User: The target is a cytochrome b5 heme-binding domain-containing protein from Basidiomycota, possibly just one domain of it.

Target sequence: MQPPRDDLAPPKDDPYTLEDLRQFDGRDESKPIYVSVKGTVFDVTRKAEVYGLGRSYNVFAGKDPSKGMGMSSLKEEDALPDYSGLNEADRGVLDDWYNFFTLRYDIVGKVVDHPQVLAPLDEANVAASAKDKEKESAPPTSSA

Starting binder, a 76-residue miniprotein: SEEARKRIFNIKFLVEEILDDVDEEVRELIEGAKEALEKANSEEEEIEAIRRFFEEIKKIGSGGDLSLFYRLFLRQ

Predicted structure:
């Protein structure tokens, strides 16, 4: 296991849509390069030599390419967020890449329209929704 | 085969990810492994090259950095 970098920023949970991510694909050098893995958005800018425009793994930049990462493919048609079709071995590969990214890159947010991984019901999201539900009488929360 | 191709892909991807983050000793082993992969004439030879690289890296005691190599290599 890679040791954690000692300069990682605290994780952020800012919302991104898959469309929002497209601007962070390395084509604009004034912007960071993002890769989402399993719905978690990582800042991979320090590895522009890997993910930048024209580089070997640019097909992953500005996307959630979880399917392609799991199945070991650089095809654009495989750089897709839905990884439900991966077999057991490929899912393990994807999970290993996810864990590796968490040790090496800043987490800058989450994909809120992911076709498979819903944004976690974290305290902030649940709190915002719960505030609305509590005001609306929120019947499910009355049974807590 | 498809399994071998995936193993080779994953190791090459990991190598690219860590190349600038490793000591020169590890970097030399990575470059040697990449050369051996280029010269290989079969997927079995490619896997053997990766396995030998893996054994050499293990000897130099950078253990924690290398757990992903082990997982990617052994998973298939």
């Amino acid at each position: 296991m890679q040791p954690p970098r000692d300069d990682l920023a605290p994780p952020k949970d800012d919302p991104y849509t898959l469309e929002d991510l497209r601007q962070f694909d390395g084509r604009d050098e004034s912007k960071p390069i993002y890769v989402s893995v399993k719905g978690t958005v990582f800042d991979v800018t320090r590895k522009a030599e890997v993910y930048g425009l024209g580089r070997s793994y640019n097909v992953f930049a500005g996307k959630d390419p979880s399917k392609g990462m799991g199945m070991s493919s650089l095809k654009e048609e495989d750089a897709l967020p839905d990884y439900s079709g991966l077999n057991e071995a490929d899912r393990g590969v994807l999970d290993d890449w996810y864990n590796f990214f968490t040790l090496r890159y800043d987490i800058v947010g989450k994909v809120v329209d992911h076709p498979q991984v819903l944004a976690p019901l974290d305290e902030a999201n649940v709190a915002a929704s719960a505030k609305d539900k509590e005001k609306e009488s929120a019947p499910p929360t009355s049974s807590a | 085969s498809e399994e071998a191709r995936k193993r080779i892909f994953n190791i090459k991807f990991l190598v690219e990810e860590i190349l600038d983050d490793v000591d020169e000793e590890v970097r030399e082993l990575i470059e040697g492994a990449k050369e051996a992969l280029e010269k290989a004439n079969s997927e079995e030879e490619e896997i053997e090259a990766i396995r030998r690289f893996f054994e050499e890296i293990k000897k130099i005691g950078s253990g924690g950095d290398l757990s992903l190599f082990y997982r990617l290599f052994l998973r298939q």

What is the site like?

Advisor: It is largely helical. The target offers an aromatic patch, including Y51, Y57, W97 and F100, bordered by basic R46, K47 and R104, acidic D90 and D96, and a loop around S72. The binder meets it mainly with helices 1 and 4. All structures and binding outcomes here are computed, not measured.

User: Taking that binder as the baseline, what about F to V at position 13 with L to Y at position 68?

Advisor: This mutant is predicted to bind far more weakly. Binder F13 lies against target Y51, Y57, F60 and W97, and the smaller valine loses Y51 and F60. Binder Y68 adds a hydrogen bond to the backbone of target D96, but the underfilled aromatic patch probably matters more.

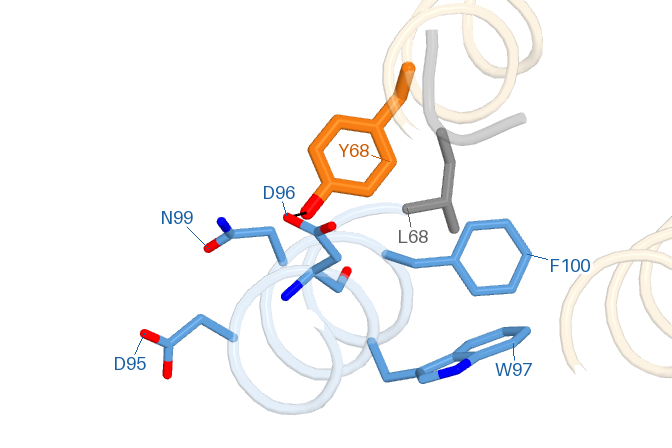
L to Y at position 68 near target D96, N99 and F100, with the old side chain gray, the new orange and the target blue. These views use one predicted model apiece and draw its polar contacts as dashes; a bond that most other predictions lack is treated as absent in the text.

User: E to M at position 17, with D to N at position 65?

Advisor: The pair is predicted to weaken binding. Binder E17 hydrogen-bonds to target Y51 and Y105 and forms a salt bridge with R104. Methionine trades these for aromatic packing, apparently a poor exchange. Position 65 still touches target Q2.

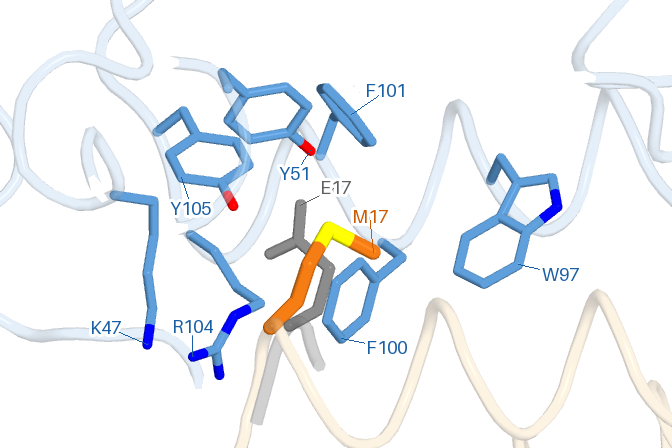
E to M at position 17 among target Y51, F100, R104 and Y105.

User: K to R at position 6 and E to F at position 17?

Advisor: This scores far below the baseline, and no reliable complex emerges. Arginine retains the charge that pairs binder K6 with target D90, whereas phenylalanine cannot make glutamate's polar bonds, so position 17 is the likelier cause.

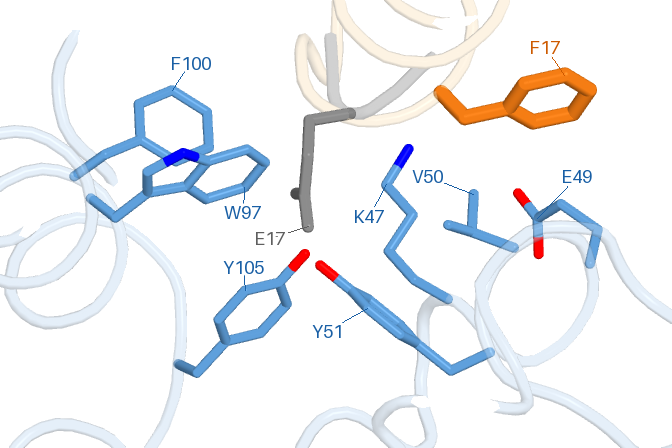
E to F at position 17 near target K47, Y51 and Y105.

User: F to Y at position 9, N to R at position 10 and G to S at position 63?

Advisor: Predicted binding weakens. Binder Y9 still rests on the target's S72 loop, and position 63 makes no lasting contact. Binder R10 touches target V93 but gives up asparagine's hydrogen bond to S72, a plausible cost.

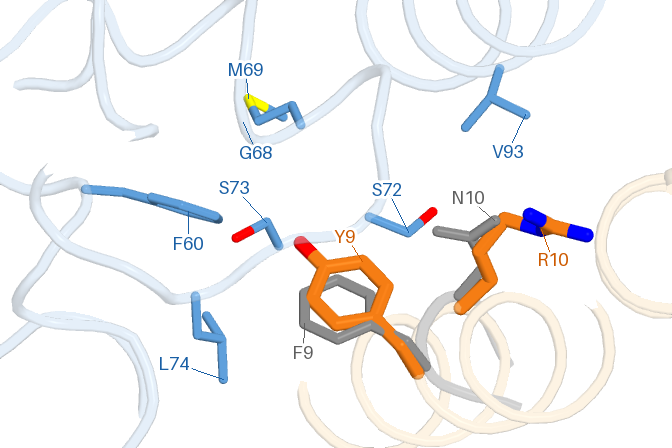
F to Y at position 9 and N to R at position 10 near target S72, L74 and V93.

User: E to T at position 17 and I to V at position 18?

Advisor: The mutant scores below the baseline. Threonine touches target Y51 but is short and uncharged, and glutamate's polar network disappears. Valine keeps isoleucine's contact with target F100.

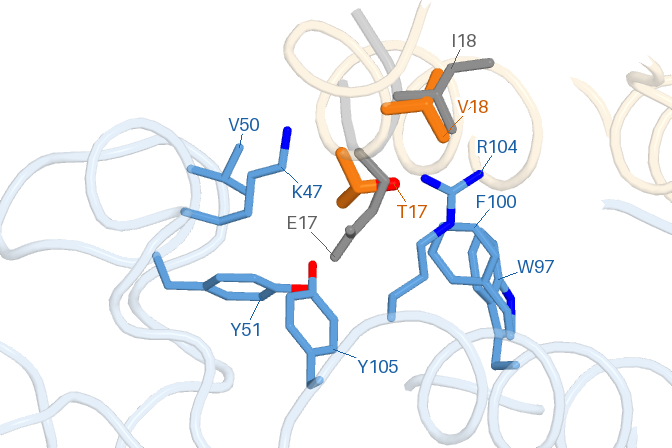
E to T at position 17 and I to V at position 18 near target Y51, F100 and R104.

User: A to L at position 33 and R to K at position 71?

Advisor: These are predicted to strengthen binding, and both enter the baseline. Lysine preserves the salt bridge to target D96 without arginine's packing, while position 33 stays off the interface. The contacts don't explain the gain.

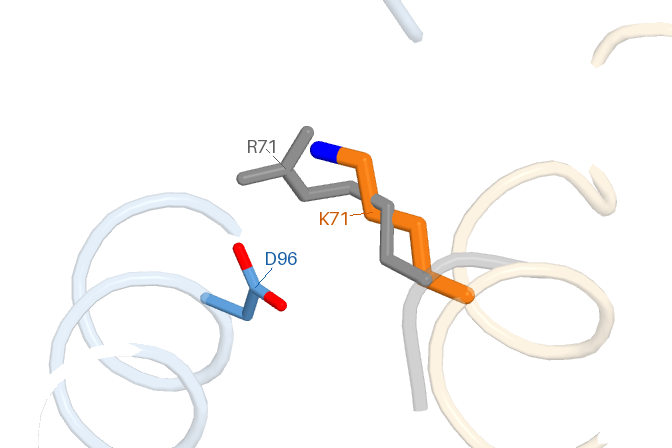
R to K at position 71 beside target D96.

User: L to F at position 19, L to A at position 33 and K to R at position 71?

Advisor: This scores far below the new baseline. Position 19, which only grazed target K47, gains a backbone hydrogen bond to it, but binder R71 loses target D96, binder I18 leaves F100 and binder D21 loses R46. Besides undoing the previous gain, the bulky phenylalanine may shift helix 1.

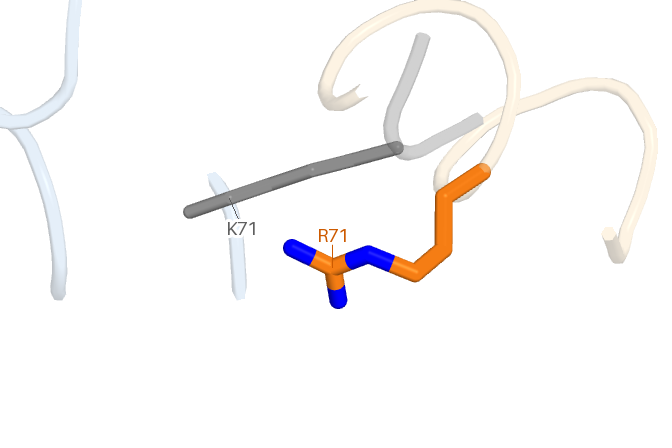
K to R at position 71, with the old binder overlaid on the new pose and no target residue close enough to draw.

User: R to N at position 5 and F to L at position 9?

Advisor: Predicted binding is about unchanged, so the baseline stays. Binder R5's hydrogen bonds to the backbone of target M71 and S72 vanish, and leucine only brushes Y57 and S72. This edge of the interface seems tolerant.

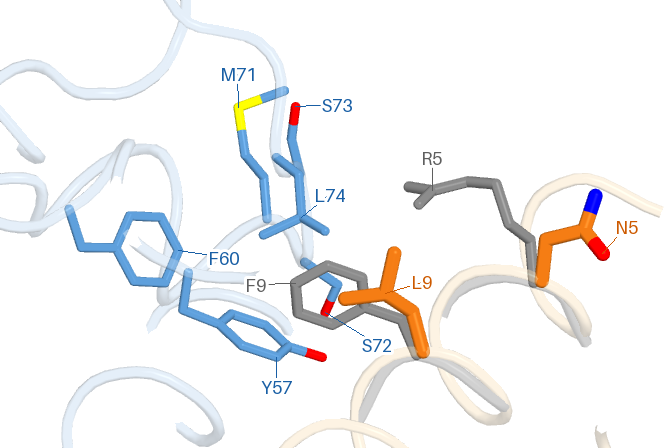
R to N at position 5 and F to L at position 9 near target M71, S72 and L74.

User: E to D at position 16 and L to I at position 19?

Advisor: The mutant is predicted to bind more tightly and becomes the baseline. The shorter aspartate still lies against target Y57 and adds a hydrogen bond to it, although binder F13's backbone loses its own. Isoleucine makes no lasting contact. The new bond may help, but neither mutation is tested alone.

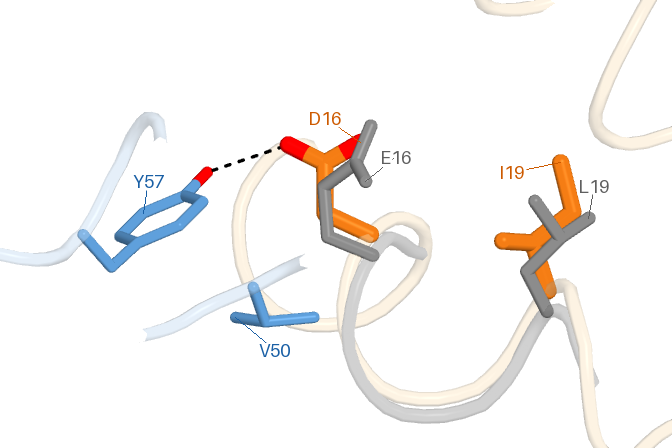
E to D at position 16 and L to I at position 19 near target V50 and Y57.

User: A to Y at position 4, I to M at position 30 and E to S at position 48?

Advisor: This scores above the baseline, and all three carry forward. None of these positions steadily touches the target, before or after, so any effect is presumably indirect, perhaps through the binder's own fold.

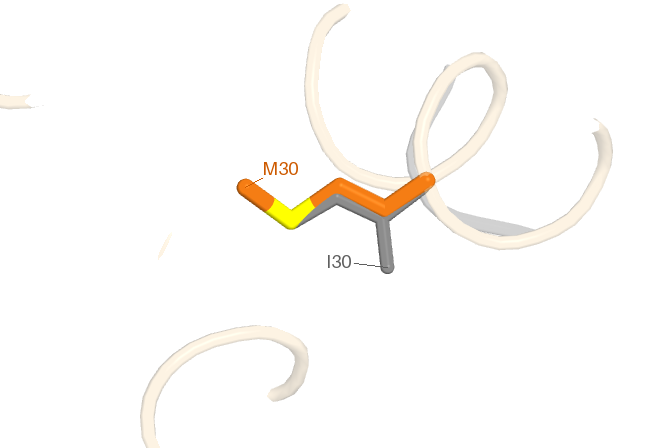
I to M at position 30, with no target residue close enough to draw.

User: I to L at position 18 and E to Q at position 43?

Advisor: They are predicted to weaken binding. Leucine keeps target F100 and adds M1, while position 43 remains away from the target. Elsewhere, binder E3 approaches the like-charged target D90 and binder R5 loses its bond to M71, suggesting a less favorable fit.

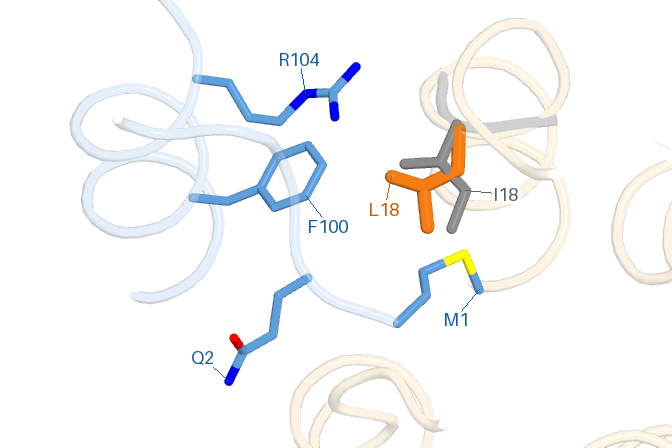
I to L at position 18 near target M1 and F100.

User: F to Y at position 9, L to D at position 14 and L to S at position 72?

Advisor: Predicted binding drops sharply. Binder L14 covers target W97 and F100, which aspartate scarcely reaches, and serine loses binder L72's contact with W97. Tyrosine keeps the loop contacts and adds target Y57. Replacing greasy side chains with polar ones against aromatic rings is the likely problem.

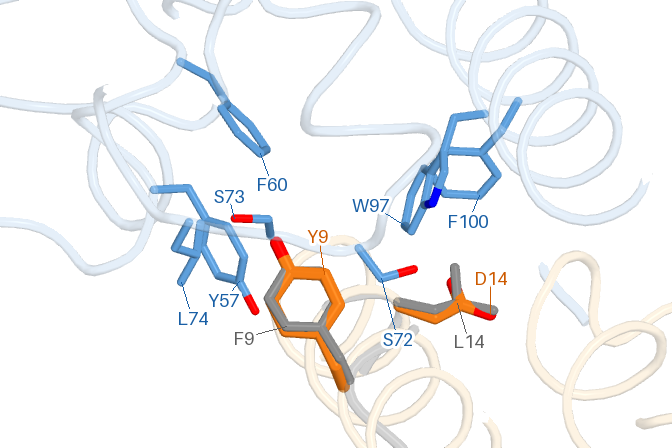
F to Y at position 9 and L to D at position 14 near target S72, W97 and F100.

User: F to M at position 9 and L to M at position 72?

Advisor: This mutant scores below the baseline. Both methionines keep the earlier contacts, and position 72 adds target D96, but binder R5 loses its hydrogen bonds. Since that loss was tolerated earlier, the cause is unclear.

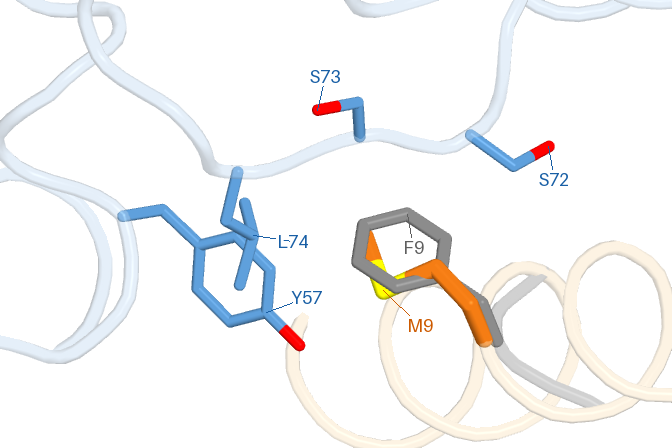
F to M at position 9 near target S72 and L74.

User: F to L at position 9, F to D at position 13 and L to E at position 68?

Advisor: It scores far lower, with no trustworthy binding arrangement. Leucine at position 9 was tolerated before, so suspicion falls on the acids. One faces the target's aromatic patch, and the other replaces a leucine lying against target F100 and acidic D96.

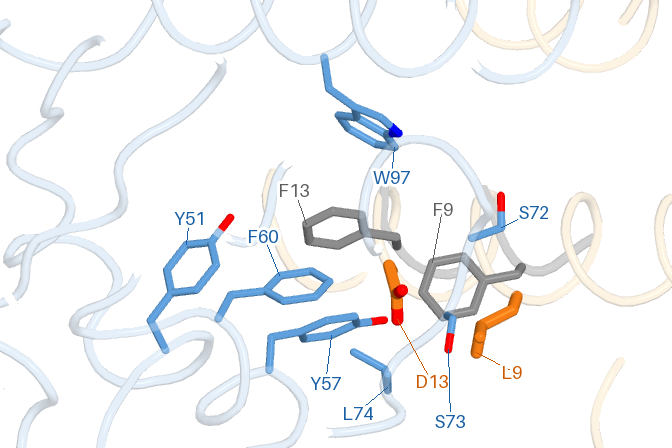
F to D at position 13 and F to L at position 9, overlaid on the earlier pose near target Y51, Y57 and W97.

User: E to R at position 17 and D to M at position 65?

Advisor: The mutant is predicted to bind much more weakly, and its placement is uncertain. Binder D65 only skims target Q2, whereas reversing the charge at position 17 probably turns attraction to target R104 into repulsion.

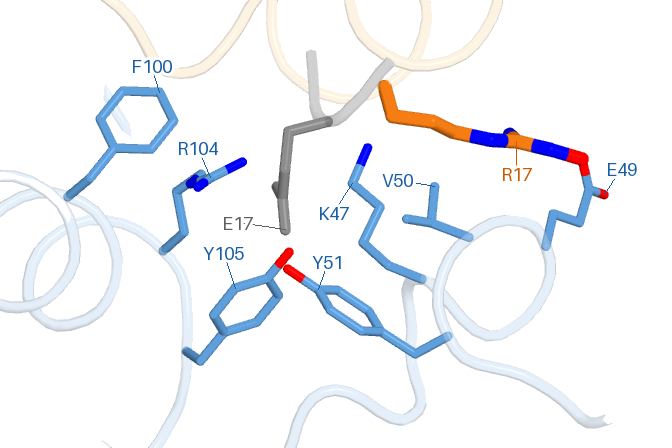
E to R at position 17 near target K47, R104 and Y105.

User: R to S at position 5 and D to R at position 16?

Advisor: These are predicted to weaken binding. Serine loses the bonds to the target loop. Arginine still touches target Y57 but hydrogen-bonds to S56 instead. Given the earlier tolerance at position 5, position 16 seems more likely responsible.

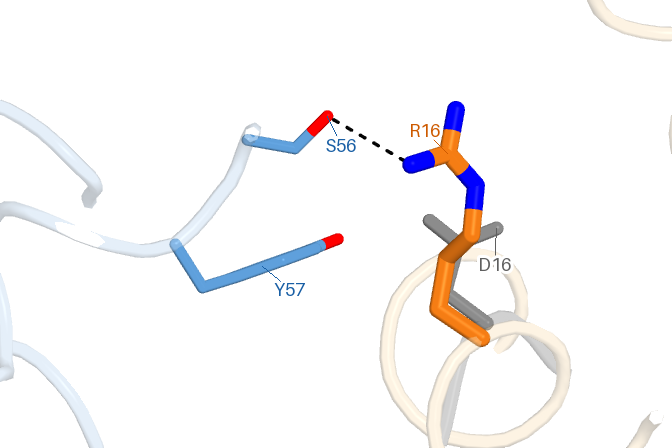
D to R at position 16 beside target S56 and Y57.

User: D to Y at position 20 and S to I at position 67?

Advisor: The result scores below the baseline. Tyrosine removes a like-charge pairing with target E49 but hardly touches it, and position 67 makes no lasting contact. The contacts don't account for the decline.

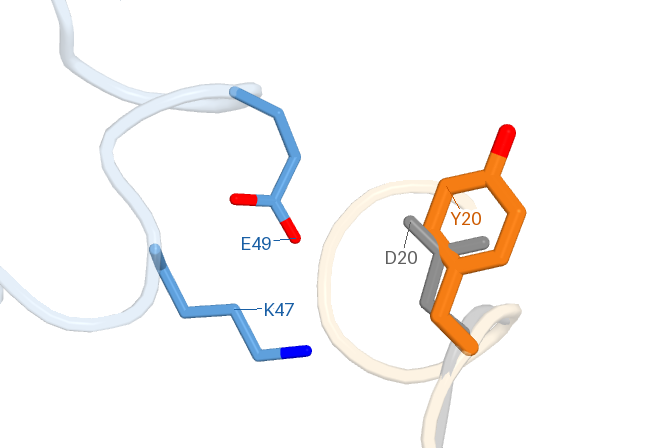
D to Y at position 20 near target K47 and E49.

User: L to F at position 14 and E to Q at position 17?

Advisor: Together they are predicted to weaken binding greatly. Glutamine keeps the hydrogen bonds to target Y51 and Y105 but loses its packing against them and the R104 salt bridge. Phenylalanine still meets target W97 and F100. The missing charge may matter, though the larger ring could also contribute.

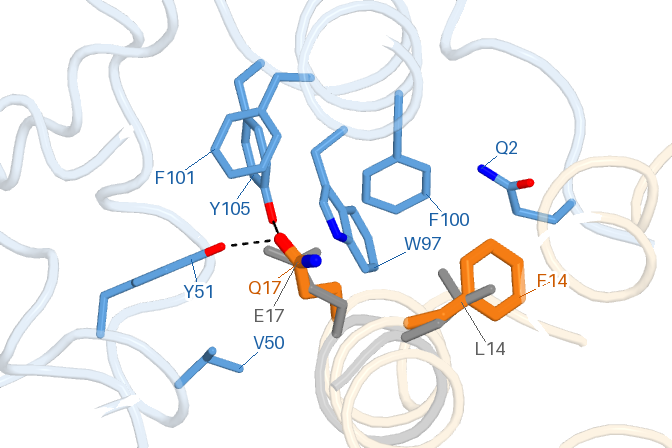
L to F at position 14 and E to Q at position 17 near target Y51, W97, F100 and Y105.

User: Which design comes out best?

Advisor: The baseline carrying Y4, D16, I19, M30, L33, S48 and K71. It is predicted to bind far more tightly than the start, with a confidently modelled interface.

Final sequence: SEEYRKRIFNIKFLVDEIIDDVDEEVRELMEGLKEALEKANSEEEEISAIRRFFEEIKKIGSGGDLSLFYKLFLRQ

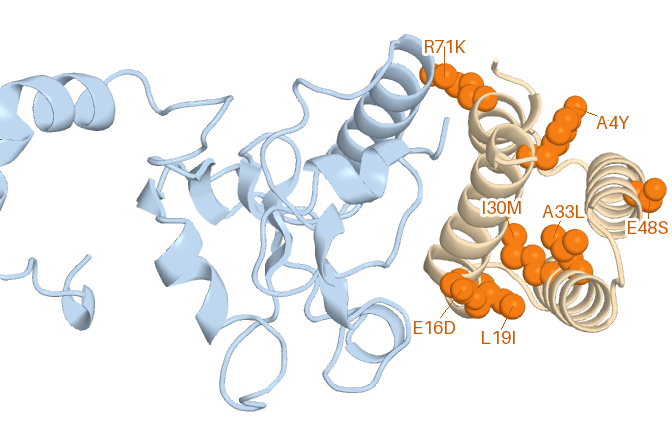
The final complex, with the target pale blue, the binder pale orange and side chains that differ from the start as orange spheres.

User: So what does this target want from a binder?

Advisor: The predictions favor a hydrophobic center, with binder F13 filling the aromatic patch and leucines at 14, 68 and 72, plus I18, covering target W97 and F100. Beside it they favor glutamate at 17 for target Y51, Y105 and R104, and aspartate at 16 for Y57. Around the rim, binder D21 meets the basic residues, K6 and R75 pair with target D90 and D96, and N10 bonds to S72.

They disfavor shrinking F13, putting polar or charged groups in the center, and removing the charge at 17. Every mutant combines mutations, so these preferences for individual positions remain inferences.